# Side-chain changes in a minibinder against a DUF5753 domain protein

A surface that mixes charged side chains with small nonpolar patches poses an awkward problem: a binder has to cover the patches while leaving the nearby charges with either water or a partner. The target here, a DUF5753 domain-containing protein from Actinomycetes, presented such a site, with glutamates and arginines scattered among leucines and valines on helices and loops.

Target sequence, possibly a single domain of the protein: MTATIEDVEAAKAKARVRHPAWFRDYARLEASAVEINFFSTLAPPGLLQTEDFVRTLLNGRQPLLSEETIEQRVVSRLARQEILTRWPLPMVTAVIDESVLRRRLGGRKVRQGQLERLLKSGRLRNITLQVLPLDCEENSGVDGPFVLLTPKGKQQVAYLEVQGVGQLITDPEQVRILAARYGSIRGQALTARESLALMQELLGEP

Starting minibinder, 74 residues: SKFSTEEQERFFEEDRRALRREFARLLRITRRQLEELAEAGGMTEEEREYYEEFGRLLALFFPEEVEELFKKYF

Modelled complex:
Amino acid sequence: MTATIEDVEAAKAKARVRHPAWFRDYARLEASAVEINFFSTLAPPGLLQTEDFVRTLLNGRQPLLSEETIEQRVVSRLARQEILTRWPLPMVTAVIDESVLRRRLGGRKVRQGQLERLLKSGRLRNITLQVLPLDCEENSGVDGPFVLLTPKGKQQVAYLEVQGVGQLITDPEQVRILAARYGSIRGQALTARESLALMQELLGEP
Amino acid sequence: SKFSTEEQERFFEEDRRALRREFARLLRITRRQLEELAEAGGMTEEEREYYEEFGRLLALFFPEEVEELFKKYF
Repeated sequence: MTATIEDVEAAKAKARVRHPAWFRDYARLEASAVEINFFSTLAPPGLLQTEDFVRTLLNGRQPLLSEETIEQRVVSRLARQEILTRWPLPMVTAVIDESVLRRRLGGRKVRQGQLERLLKSGRLRNITLQVLPLDCEENSGVDGPFVLLTPKGKQQVAYLEVQGVGQLITDPEQVRILAARYGSIRGQALTARESLALMQELLGEP
Repeated sequence: SKFSTEEQERFFEEDRRALRREFARLLRITRRQLEELAEAGGMTEEEREYYEEFGRLLALFFPEEVEELFKKYF
């Protein structure tokens, strides 16, 4: 007995509504984190993305997602952002590659809204934002973006996402290497003040 | 410069209010989807796992309503 193409497509469509197991593990650890460190080179950190930006990313996904899947993923993404306000407040740092801020994904209005969100987020007492400038001559982050999570009462872990597939890294030596890279990347980035000034300048561009 | 404590609390309140509005919209969509699945003869195990997980997210703002949905459809 052979499954029809329509049966396969229906199963794939329903699977698109589900969060993969690795994402559920990530989300649980993120929700309990006392410290989160982002290195972002492709898009703003998920916890700092606006609804319109999230929709822009999801609408551009290949293969295409149904409207229902998009709505559910938007709410899921925004729901996780609630941890930024939950007591005790997590300490959040983000180093964002300058190219992320310059891309015009979603058009002018979406980009301006996203920059405004980052500027306001950088004013929050528990969030520090830095920009890794395009003209830096040293970049310890060329192997790609990652997240470090320090869950309450647990050892630090790392999270990588490539082509929509995530991997939690729990091996202490591998985590230590990524933490050391994060330290180097922070040293190569603009200061928090310089970074917010750059974001403000970019916001004023047509 | 950093927000004052009062400004930060206002920012958080506005953010949570926006989130509550989005969750209310999704709760309505989810209720309709569960109704449709019940009319079609019920949920697969895969669909059940999805709605249980997603229901926990919705319960952040609507715990009683999610409990009612779980009792009715699960």

All structures and outcomes below were computed, and none was measured in a laboratory. Each mutant was made from the best design so far and compared with it.

1. The Q8E, F12T mutant was predicted to bind less well than the starting design. In the binder's first helix, Q8 had lain against target L124 and R125 and hydrogen-bonded to the R125 backbone, while F12 had covered target T85, L89 and L124. The mutant could not be placed reliably. Losing the aromatic ring was a plausible cost, but the two mutations could not be judged separately.

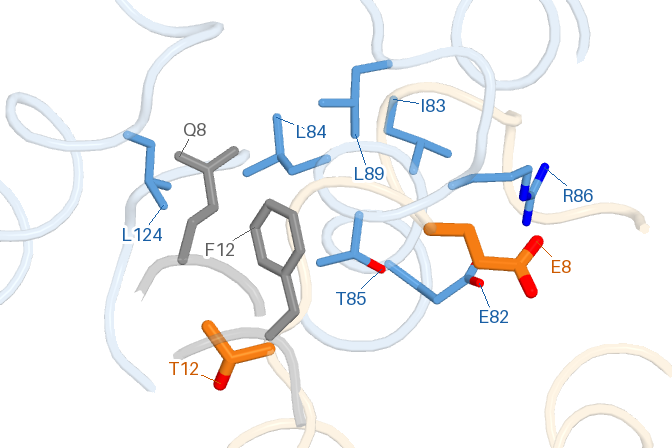
Q8E and F12T laid onto the earlier pose near target T85, L89 and L124, with old side chains gray, new ones orange and target residues blue. Each close-up shows one of several predicted models, with close polar atoms joined by dashes; the text follows the consensus of the predictions, so the two can differ.

2. The F3L mutant looked like a step backward in the prediction. F3, in the binder's opening loop, had rested against target K120, R123 and L124, with a hydrogen bond between its backbone and that of R123. The leucine version gave no trustworthy pose, so its contacts remained unknown.

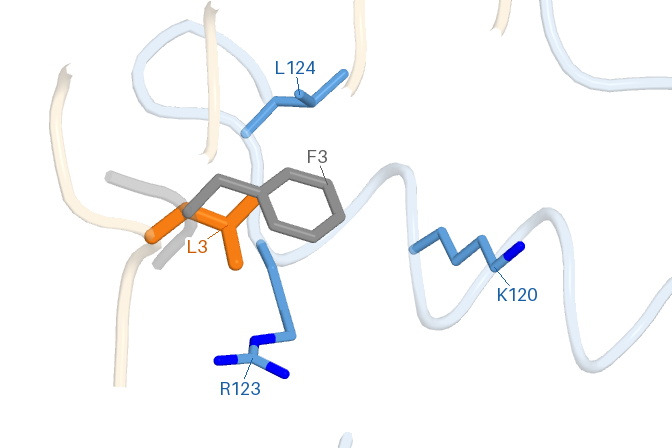
F3L beside target K120, R123 and L124.

3. R16N was modelled as an affinity-reducing mutation. Binder R16, in the first helix, had formed a salt bridge with target E82. A short, neutral asparagine could not supply that charge pairing, which may explain the loss, although the mutant's placement was too uncertain to check.

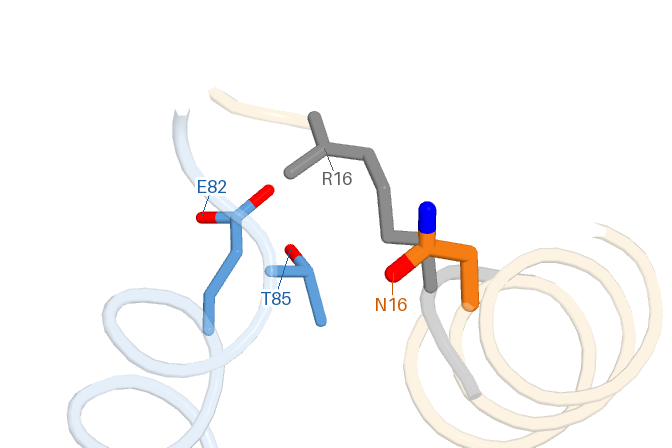
Binder R16N beside target E82 and T85.

4. The L19K mutant outperformed the starting design in predicted binding and was carried forward. Leucine at this first-helix position had touched target L78 and E82. Lysine kept the L78 contact, hydrogen-bonded to target Q81 and formed a salt bridge with E82. Its hydrocarbon stem and charged tip apparently suited this mixed patch well enough to offset the nearby positive charge of target R117 and a new close approach between binder D15 and target E82.

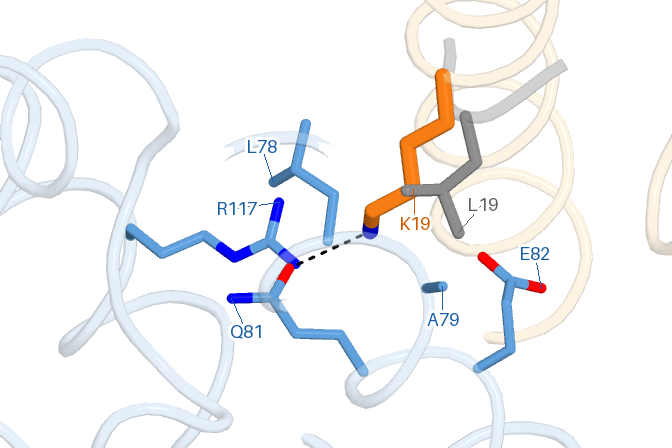
L19K among target L78, Q81, E82 and R117.

5. F3L, now made alongside K19, looked like a wash in the prediction. Leucine retained the packing and backbone hydrogen bond with target R123 but gave up contacts with target K120, L124 and R125, while binder Q8 gained a hydrogen bond to target N126. The ring may have mattered less once K19 helped hold the helix. F3 stayed.

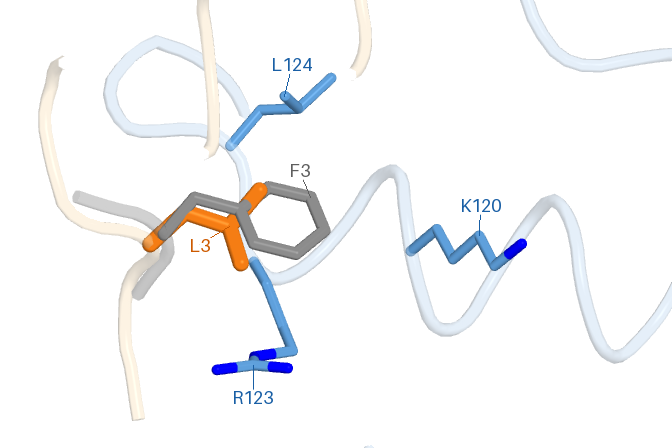
F3L with target K120, R123 and L124.

6. Together, T5P and E22V were computed to enhance affinity, and both were kept. Binder position 5, at the start of the first helix, only grazed target R125 before and after. Farther along, binder E22 had sat near the like charges of target E51 and E71, whereas valine nestled against target E51 and L78. Binder R25 also gained a salt bridge to E51, and binder F3 lost its backbone bond to R125. Relief of repulsion was the likeliest explanation, though neither mutation was tested alone.

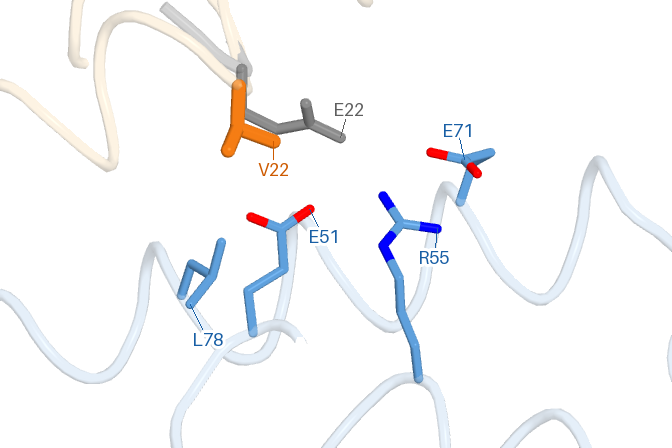
E22V near target E51, R55, E71 and L78.

7. The F11L, F12L mutant underperformed the best design so far in modelled binding. Binder F11 had leaned on target K120 and L124, but L11 found no lasting contact. Binder L12 still reached target T85 and L124 but lost L89. Leucine probably filled this region less well than the rings, and new hydrogen bonds from binder Q8 and Q33 did not compensate. Either mutation, or both, could have been responsible.

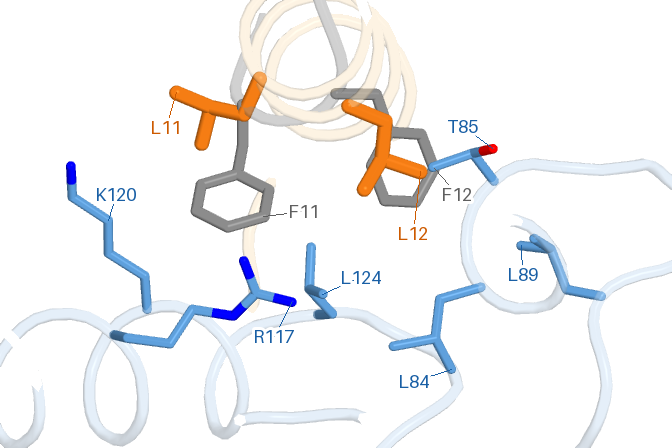
F11L and F12L near target T85, L89, K120 and L124.

8. The K2T mutant looked no better or worse in the prediction and was not kept. In the binder's opening loop, K2 had hydrogen-bonded to the backbone of target G122, L124 and I127 and touched R123. Threonine merely rested against target R125, while binder F54 gained contact with target E71. The lysine's bonds may have been worth little, as is common where water competes for the same groups.

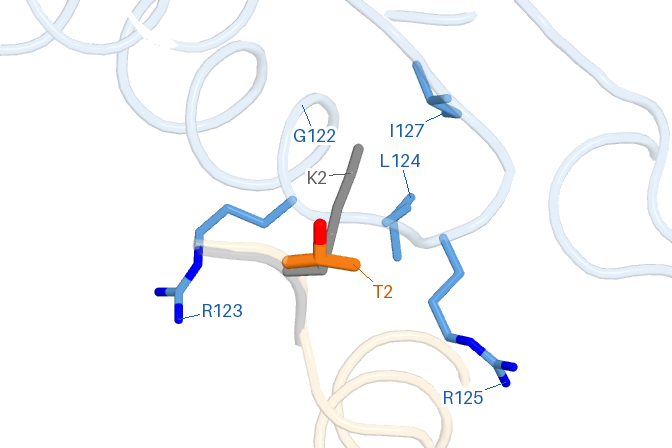
K2T beside target G122, R123, L124, R125 and I127.

9. F12Y was predicted to be affinity-neutral, so F12 stayed. Tyrosine preserved the contacts with target T85 and L124 and traded L89 for L84, while the salt bridge from binder K19 to target E82, which came and went between models, reappeared. With the ring retained, the extra hydroxyl seemed tolerated but unrewarded.

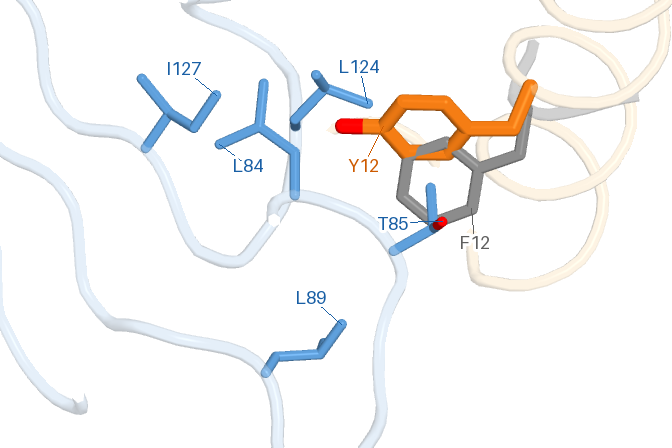
F12Y among target L84, T85, L89 and L124.

10. The Q8Y, V22Y mutant fell far below the best design so far in predicted binding. Binder Q8 had contacted target L124 and R125, and binder V22 had fitted against target E51 and L78. No dependable pose emerged with the tyrosines. Their bulk may have crowded the first helix away from the target, but the fault could not be assigned to either position.

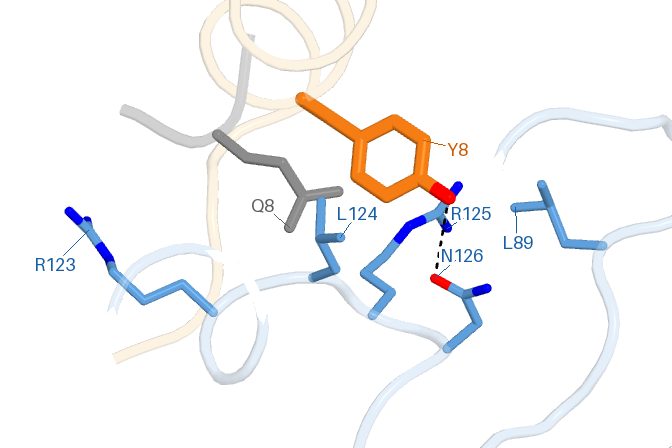
Q8Y near target R123, L124, R125 and N126.

11. The Q8K mutant looked like an improvement in the prediction and became the best design so far. Lysine stayed against target L124 but lost glutamine's packing and hydrogen bond with target R125. Elsewhere, binder K19 regained its salt bridge with target E82, and binder L26 reached target Q72. The contacts at position 8 did not themselves explain the gain.

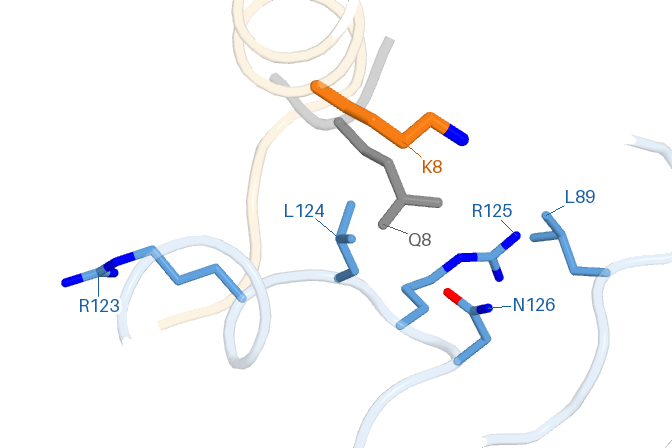
Q8K near target R123, L124, R125 and N126.

12. K19N was modelled as a strongly affinity-reducing mutation. Lysine had spanned target L78, Q81 and E82, whereas asparagine only touched E82, with no salt bridge. The binder shifted: its F12 and D15 picked up contacts with target L89 and T85, while its K8 left target L124 and its F11 left target R117. As with the earlier comparison to leucine, this suggested that position 19 benefited from reach combined with positive charge.

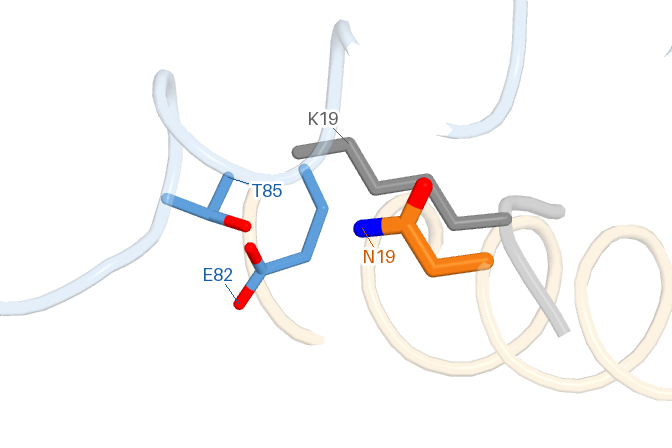
K19N near target E82 and T85, with the old binder laid onto the new pose.

13. The F23I, Y50L mutant greatly underperformed the best design so far in computed binding. In the binder's first helix, I23 kept phenylalanine's contact with target V75 but lost A79, as did binder L60. In the second helix, Y50 had touched target V17 and hydrogen-bonded to target Q72. Leucine lay against target V17, R18 and H19 but could not make that bond. Thinner packing and the missing hydroxyl were both plausible causes.

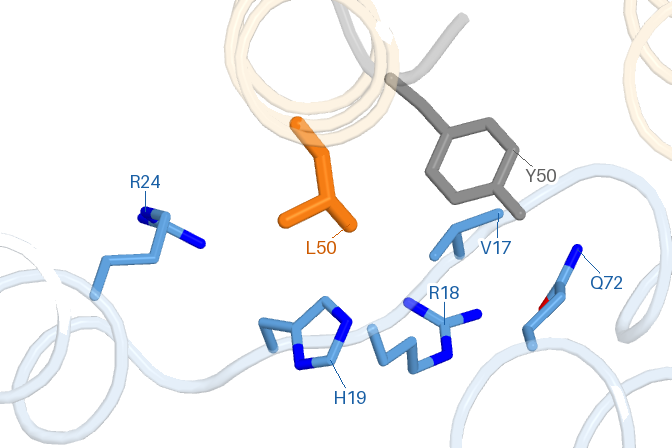
Y50L near target V17, R18, H19 and Q72.

14. The R25Y mutant looked like a setback in the prediction. Binder R25, in the first helix, had formed a salt bridge with target E71 despite lying near target R55. Tyrosine touched E71 without pairing its charge, and binder V22 lost contact with target E51 and L78. Those losses apparently outweighed any relief from repulsion.

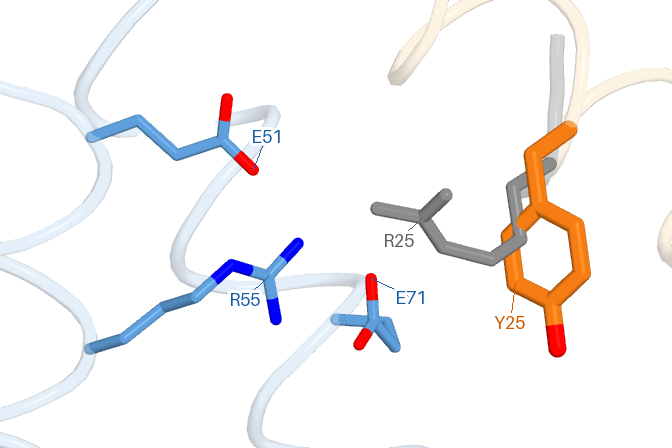
R25Y among target E51, R55 and E71.

15. L26Q was predicted to be affinity-enhancing and was carried forward. Leucine at this first-helix position had contacted target E71, Q72 and V75, and glutamine kept only V75. In the second helix, however, binder E49 reached target R18, and binder Y51 gained packing and a hydrogen bond with target R16. Against that, binder R16 lost its salt bridge to target E82, and binder V22 and Y50 parted from target E51 and V17, respectively. The benefit may have been indirect, since the local contacts did not account for it.

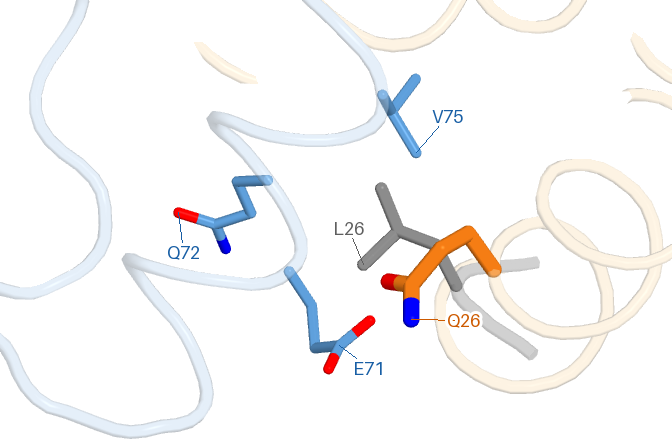
L26Q beside target E71, Q72 and V75.

16. The F11S, K19H mutant trailed the best design so far by a wide margin in predicted binding. Serine replaced the ring's packing against target R117, K120 and L124 with a backbone hydrogen bond to K120. Histidine kept target L78 but lost Q81 and E82. Binder S1 and K2 also shed contacts with the target loop, although binder R16 engaged target E82 and T85. A shorter, mostly neutral histidine probably could not stand in for lysine, but its share of the loss was not isolated.

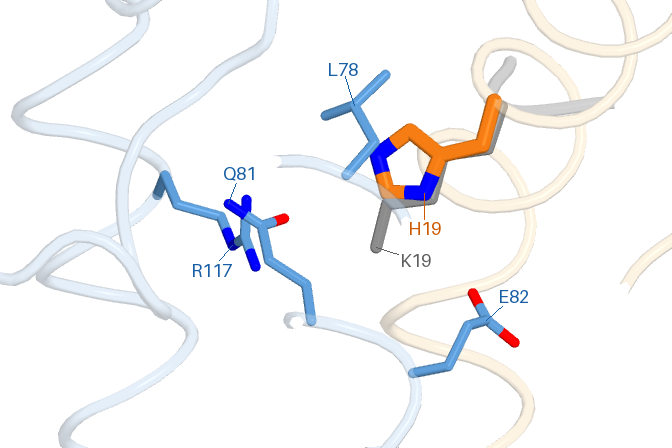
K19H among target L78, Q81, E82 and R117.

17. F3L, made in the design carrying Q26, again looked like a wash in the prediction and was not kept. Leucine held the backbone hydrogen bond to target R123 and touched R123 and L124, but not K120. Binder K2 and F11 lost contacts with target G122 and L124, respectively, while binder Y50 regained target V17. The smaller side chain again seemed tolerable with more support elsewhere.

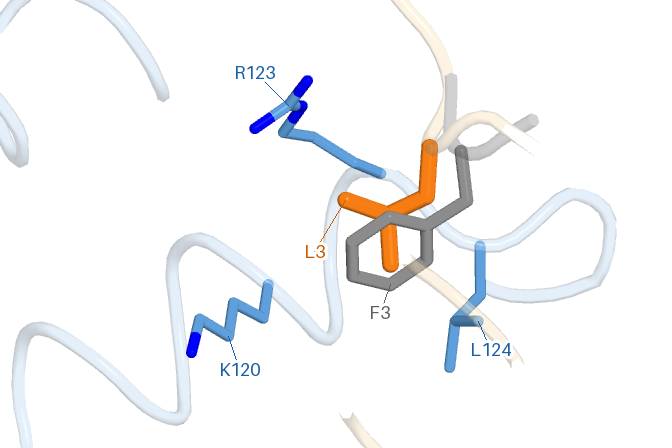
F3L next to target K120, R123 and L124.

The best design overall was mutant 15, which carried T5P, Q8K, L19K, E22V and L26Q. It was predicted to bind far better than the start, with a confidently modelled interface.

Final sequence: SKFSPEEKERFFEEDRRAKRRVFARQLRITRRQLEELAEAGGMTEEEREYYEEFGRLLALFFPEEVEELFKKYF

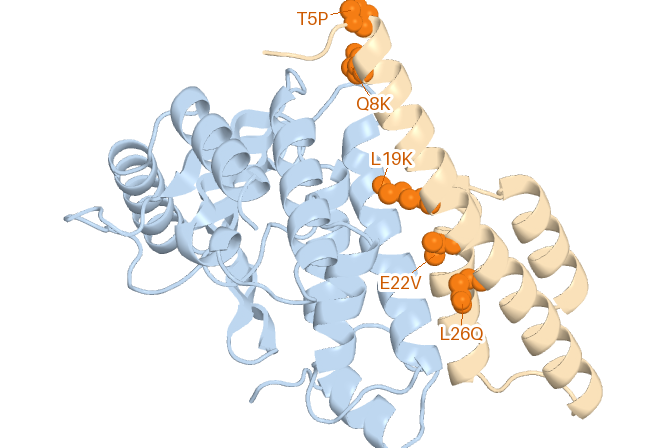
The final complex, with the target pale blue, the binder pale orange and side chains that differ from the start as orange spheres.

The predictions favored a binder whose first helix matched the target's alternating chemistry. The clearest preference was for lysine at binder position 19, long enough to cross target L78 and reach Q81 and E82. They also favored arginine at 25 near target E71 and, at least in the starting design, arginine at 16. Lysine at 8 and glutamine at 26 were preferred for less evident reasons.

Paired mutations gave more tentative support to a small nonpolar residue at binder position 22, aromatic rings at 11 and 12 around target L124, phenylalanine at 23 over target V75 and A79, and tyrosine at 50 bonded to target Q72. Binder loop positions 2 and 3 tolerated smaller side chains once K19 was present. The predictions argued against shorter, neutral residues at 19 and, less directly, against trimming the helical aromatic contacts, placing an acid beside target E51 and E71, or putting bulky rings at both 8 and 22.